Substitutions in a minibinder against the molybdopterin synthase sulfur carrier subunit

The target is the molybdopterin synthase sulfur carrier subunit from Actinomycetes.

Target sequence: MSTSASPDAAVIAVELHYFAAAADAAGRTEERLELPDGATLAGLRELLAGRGLEMARVIGVSSFLVNSVSAPADSLTSLADGDRVDVLPPFAGG

Starting binder sequence: SERERKRKGYEMLNKINKLAFKVKNKEAKRMLFRTISRGAFFLLNVSQESFNSFVNAFEDFRAKFNGEEYKEILRLLSEFKAYARSHL

Computed backbone of the complex, before any changes:
């Protein structure tokens, strides 16, 4: 069923925090990102990996926390407005 | 709670991460990123072993990079160490 929602409806905003090598790959340590309502962690990972080769590499090996709780890389659970997502590459002891 | 402890710990590491991101000396930055990652791992897997792993990285950094330009980073790392120790 196609949605007829306006461009300003049904979005969520998440707060991304990139640690260590993930910050270098992202070019920043934090980012507020608007996503469609219903967006999943898996979808977010694909979005981030699509930004470039170095991001794809880092995203592929990083652990993700949603509100400080580890989530599987392929999680299909929807993200919520205001969620905090931490991107933690494994290096330096991982 | 464990969730609140992790959240506060990650906020402390976030401050350190922001300063480390701006460090221009490549070796210092690499050592700081290693230290930050071990701190994050400690928050996920609290144990004496993961705590010692963090401390070893922190002390390696401090032994080599202790000039005035690193004073705030060192202070914040020391605060995180004390915080981490309190949760062993």
């Amino acid at each position: 069923m196609s949605t007829s929602a306006s461009p300003d409806a049904a979005v969520i905003a998440v707060e991304l925090h990139y640690f260590a090598a993930a910050a270098d790959a992202a070019g920043r340590t934090e980012e507020r990102l608007e996503l469609p309502d219903g967006a999943t962690l898996a979808g977010l990972r694909e979005l981030l990996a699509g930004r470039g080769l170095e991001m794809a590499r880092v995203i592929g090996v990083s652990s993700f926390l949603v509100n400080s709780v580890s989530a599987p890389a392929d999680s299909l659970t929807s993200l919520a407005d205001g969620d905090r997502v931490d991107v933690l590459p494994p290096f330096a002891g991982g | 709670s464990e969730r609140e402890r992790k959240r506060k710990g990650y906020e402390m590491l976030n401050k350190i991460n922001k300063l480390a991101f701006k460090v221009k000396n490549k070796e210092a930055k690499r050592m700081l990123f290693r230290t930050i990652s071990r701190g994050a791992f400690f928050l996920l897997n609290v144990s004496q072993e993961s705590f010692n792993s963090f401390v070893n990285a922190f002390e390696d950094f401090r032994a080599k990079f202790n000039g005035e330009e690193y004073k705030e980073i060192l202070r914040l790392l020391s605060e995180f160490k004390a915080y981490a120790r309190s949760h062993l």

Every structure, gain, loss and tie described here is a computational estimate, not a measurement.

1. The first candidate makes the substitution N17M in the starting binder, which is the template until something outranks it. Binder N17, on helix 1, hydrogen-bonds to the backbone of target Y18 and A20 and rests against F19. The calculation strongly disfavors the change. No reliable bound arrangement emerges, probably because methionine cannot reproduce the amide's hydrogen bonds.

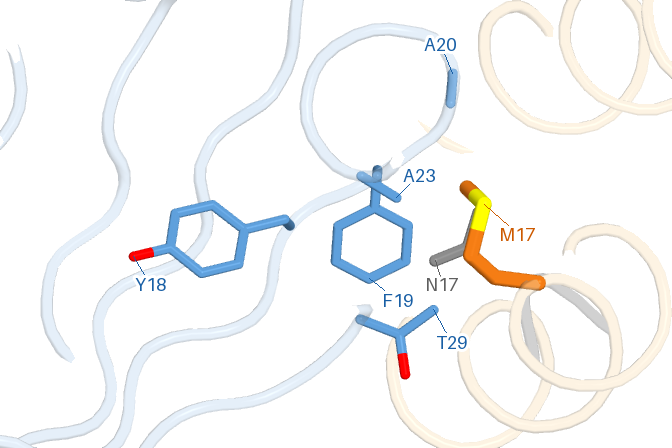
N17M laid onto the template's pose, with the old side chain gray, the new one orange, and target Y18, F19 and A20 in blue. Throughout, dashed lines are the polar contacts of just the one model drawn; only those that persist from model to model count as bonds in the text.

2. On helix 2, F33V replaces a ring that lies against target A20, A21 and D24. This candidate ranks far lower, and its placement on the target is uncertain. Valine may give up the ring's contacts without offering a polar interaction in return, and its branched shape is less suited to a helix.

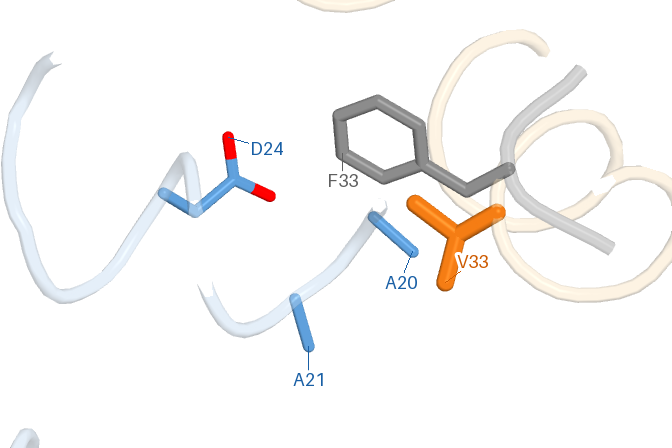
F33V beside target A20, A21 and D24.

3. F33N exchanges the same ring for a small amide. It is predicted to strengthen binding and becomes the template. N33 still touches target A20 and hydrogen-bonds to D24, suggesting that a donor suits this acidic spot. Elsewhere, binder K29 settles against target D24, and binder S37 gains a hydrogen bond to the backbone of target P89.

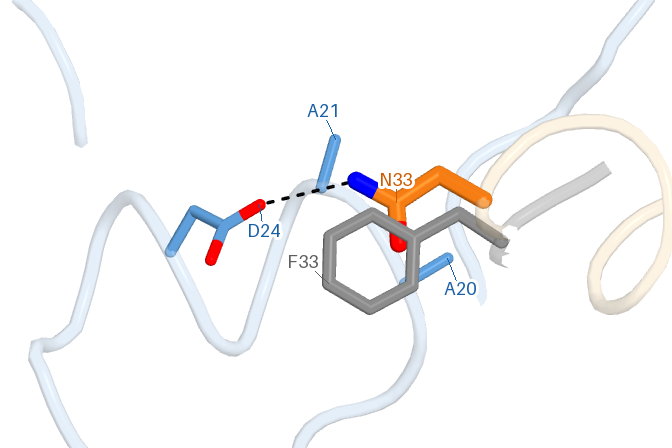
F33N with target A20, A21 and D24.

4. N33D puts a carboxylate in place of the amide that bonds to target D24. The candidate comes out far behind in the prediction. D33 keeps the contact with target A20 but brings a negative charge close to D24. Since the two side chains have similar shapes, repulsion and the lost hydrogen bond are the likely causes. Binder K29 and F41 also lose packing contacts, though R34 gains one.

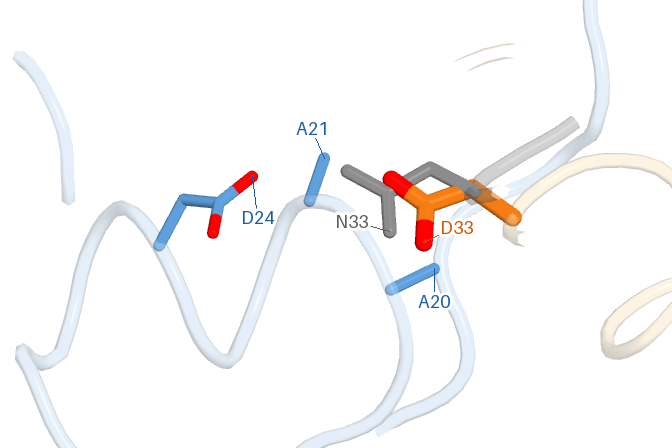
N33D near target A20, A21 and D24.

5. R34N shortens a helix 2 arginine that only grazes target F91. The calculation favors it, and it joins F33N in the template. N34 hydrogen-bonds to the backbone of target A92, so a long, flexible residue with little to do appears to give way to a defined contact with this loop.

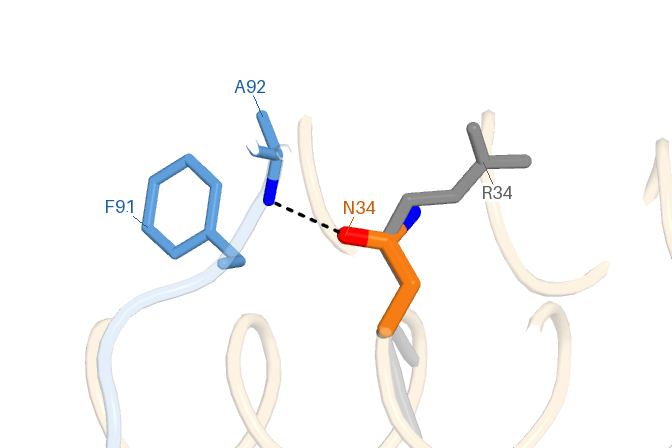
R34N beside target F91 and A92.

6. N34S trims the asparagine that bonds to target A92. The ranking is essentially unchanged, and the template keeps N34. Serine only brushes target F91 and A92, which suggests that the previous gain owes as much to removing arginine as to adding a hydrogen bond.

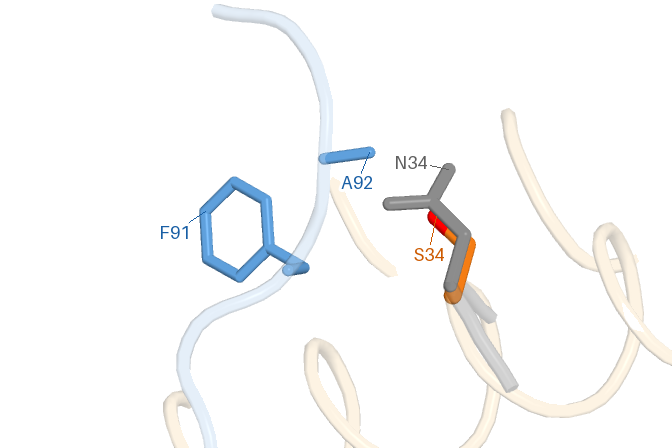
N34S with target F91 and A92.

7. R38M alters a helix 2 residue that leans on target F91. This substitution is predicted to weaken binding. Methionine touches the same ring, so the contacts do not explain the drop, although arginine's charge or hydrogen-bonding ability could matter.

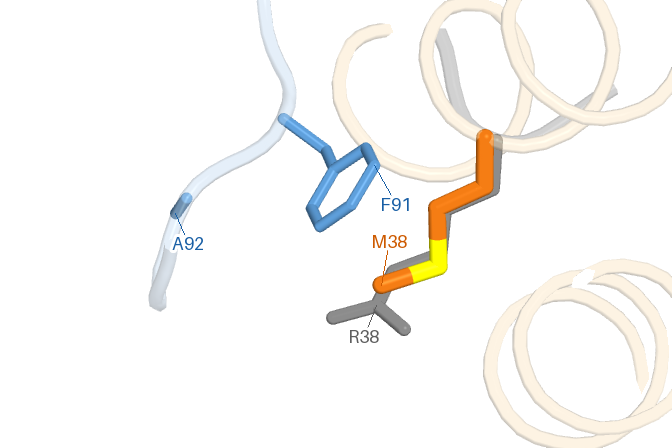
R38M near target F91 and A92.

8. Back on helix 1, N14E replaces an asparagine that, in the current template, rests against target F19. The candidate ranks higher and is carried forward. E14 retains that contact, hydrogen-bonds to target H17 and forms a salt bridge with target R84. These interactions with the target's strands apparently outweigh the like charge of nearby target E30.

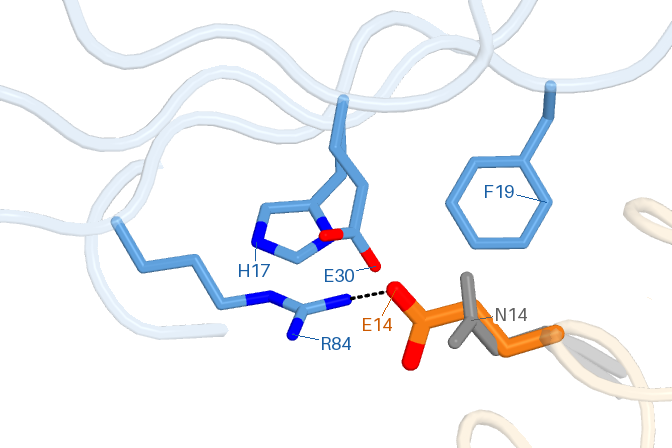
N14E among target H17, F19, E30 and R84.

9. N17M returns on the updated template, where N17 still bonds to the backbone of target Y18 and A20. It again ranks far lower. This time the model places the methionine against target F19 and T29, without the backbone hydrogen bonds. Nonpolar contact seems a poor replacement for them.

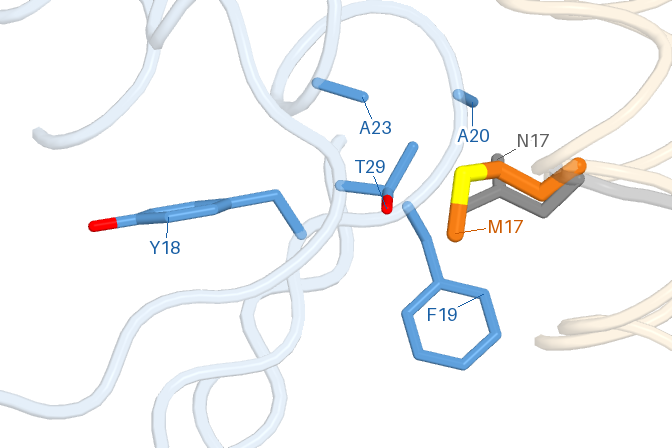
N17M with target Y18, F19, A20 and T29.

10. F21L changes a helix 1 ring that spans target A23, G27, R28 and T29. The calculation disfavors it by a wide margin. Leucine reaches A23 and R28 but loses G27 and T29, so this loop probably needs a broad, flat partner. New contacts from binder Y10 and L13 to target F19 do not make up the difference.

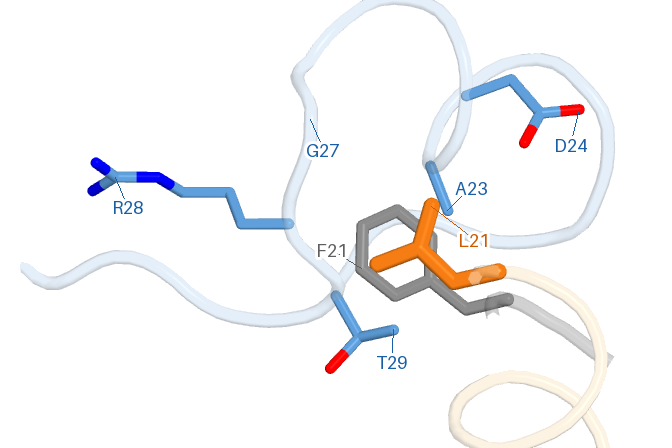
F21L beside target A23, G27, R28 and T29.

11. N17Y offers an aromatic ring with a hydroxyl where the amide meets the backbone of target Y18 and A20. Predicted binding weakens sharply. Tyrosine lies against target Y18, F19 and T29, and neighboring binder contacts with F19 are reshuffled, but the backbone hydrogen bonds disappear. Its hydroxyl presumably sits too far out to stand in for the amide.

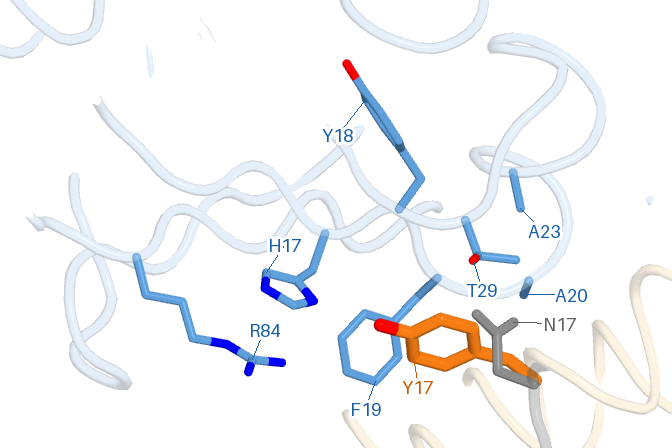
N17Y among target Y18, F19, A20 and T29.

12. N34S is tried with E14 now present, again replacing the residue that bonds to target A92. The prediction is about level, so N34 stays. Serine once more makes only glancing contact with target F91 and A92, supporting the idea that this hydrogen bond is dispensable.

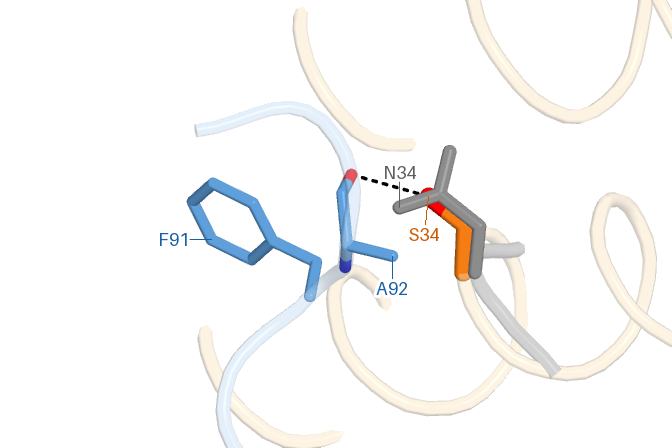
N34S next to target F91 and A92.

13. N17F places a purely nonpolar ring at the position that touches target F19 and bonds to the backbone on either side. The candidate falls far behind in the prediction, with no dependable binding geometry. Like methionine and tyrosine, phenylalanine adds bulk and removes the amide, and either could contribute.

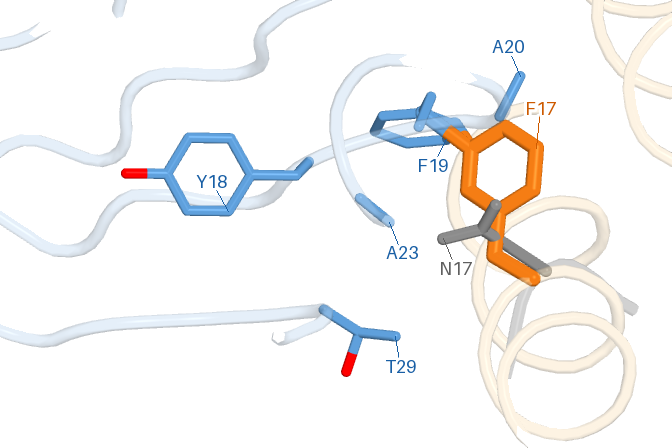
N17F near target Y18, F19 and A20.

14. K29F replaces the helix 2 lysine that lies along target D24 and forms a salt bridge with it. The substitution is strongly disfavored by the calculation. Phenylalanine still touches D24, but both the salt bridge and the hydrogen bond from binder N33 are gone. The target's carboxylate is probably left short of polar partners.

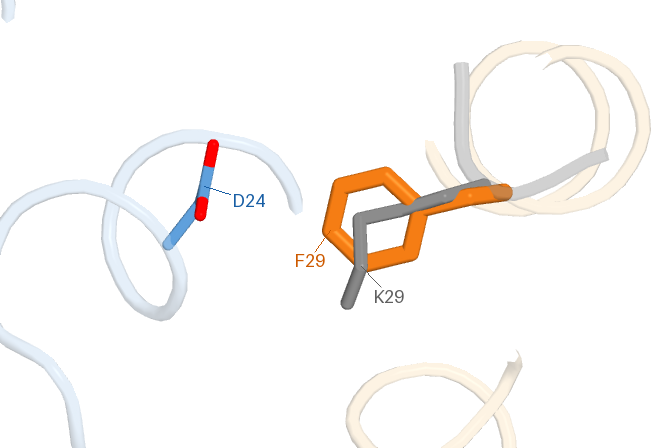
K29F beside target D24.

15. Y10L changes a helix 1 tyrosine that sits on target L65 and L88. It comes out ahead in the prediction and enters the template. Leucine contacts target F19 and L88. Binder R3 now touches target V69, while binder R3 and K6 hydrogen-bond to the backbone of target N67 and S68, respectively. The smaller side chain may fit this hydrophobic patch in a way that lets the start of the helix approach the loop.

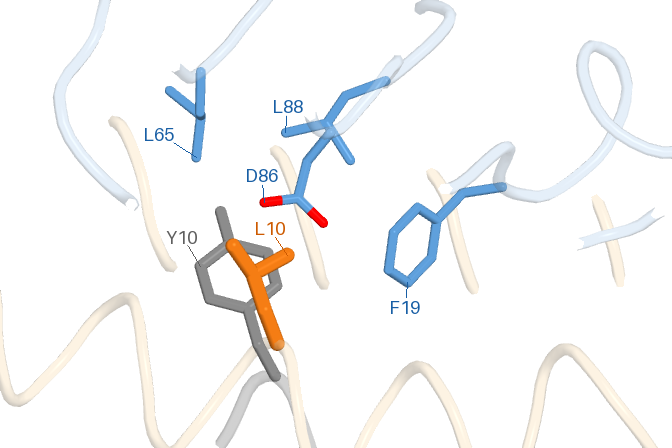
Y10L among target F19, L65, D86 and L88.

16. F41R swaps a helix 2 ring resting on target F91 for a charged side chain. The rank hardly moves, and the template retains F41. Arginine also lies against F91, plausibly because its flat guanidinium group and aliphatic stem both suit an aromatic neighbor. Binder L44 picks up a contact with target L88.

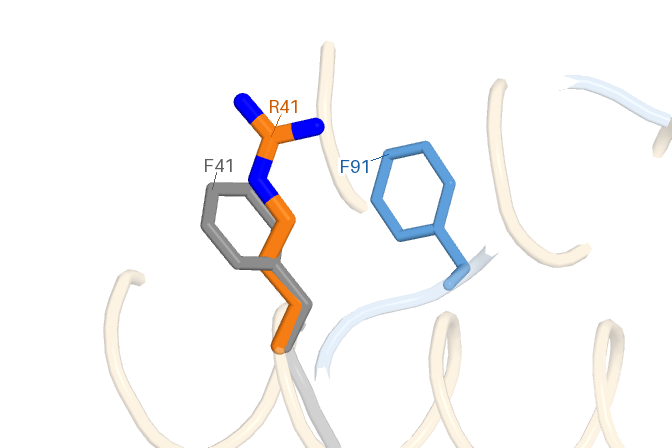
F41R next to target F91.

17. E14D shortens the glutamate that engages target H17, F19 and R84. The calculation finds little difference, so E14 remains. Aspartate preserves the hydrogen bond to H17 and the salt bridge with R84, while losing F19 and lying near target D86 as well as E30. The carboxylate seems to matter more than the side chain's length.

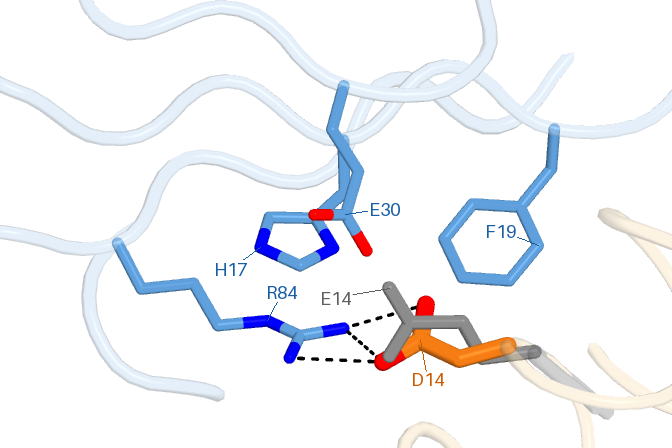
E14D with target H17, F19, E30 and R84.

The best design overall is candidate 15, which carries Y10L, N14E, F33N and R34N. It ranks far above the starting binder, and its interface is predicted with confidence.

Final binder sequence: SERERKRKGLEMLEKINKLAFKVKNKEAKRMLNNTISRGAFFLLNVSQESFNSFVNAFEDFRAKFNGEEYKEILRLLSEFKAYARSHL

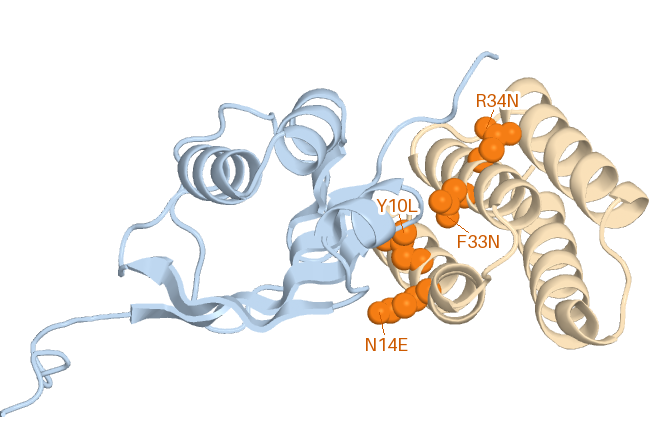
The final complex, with the target pale blue, the binder pale orange and the side chains that differ from the start as orange spheres.

Against this target, the predictions favor a helix 1 with asparagine at position 17 to meet the backbone of target Y18 and A20, and phenylalanine at 21 to cover the target loop from G27 to T29. They prefer leucine over tyrosine at binder position 10, beside target F19 and L88, and an acidic residue at 14, facing target H17 and R84.

On helix 2, they favor polar partners for target D24, namely lysine at 29 and asparagine at 33. The binder has more latitude around target F91 and A92, where asparagine or serine serves at 34 and phenylalanine or arginine at 41, although arginine is preferred over methionine at 38.

The largest predicted losses come from bulky replacements at binder position 17, leucine at 21, phenylalanine at 29, and valine or aspartate at 33. Avoid trading away the polar partners of target Y18, A20 and D24 for extra hydrophobic contact, and keep negative charge away from D24.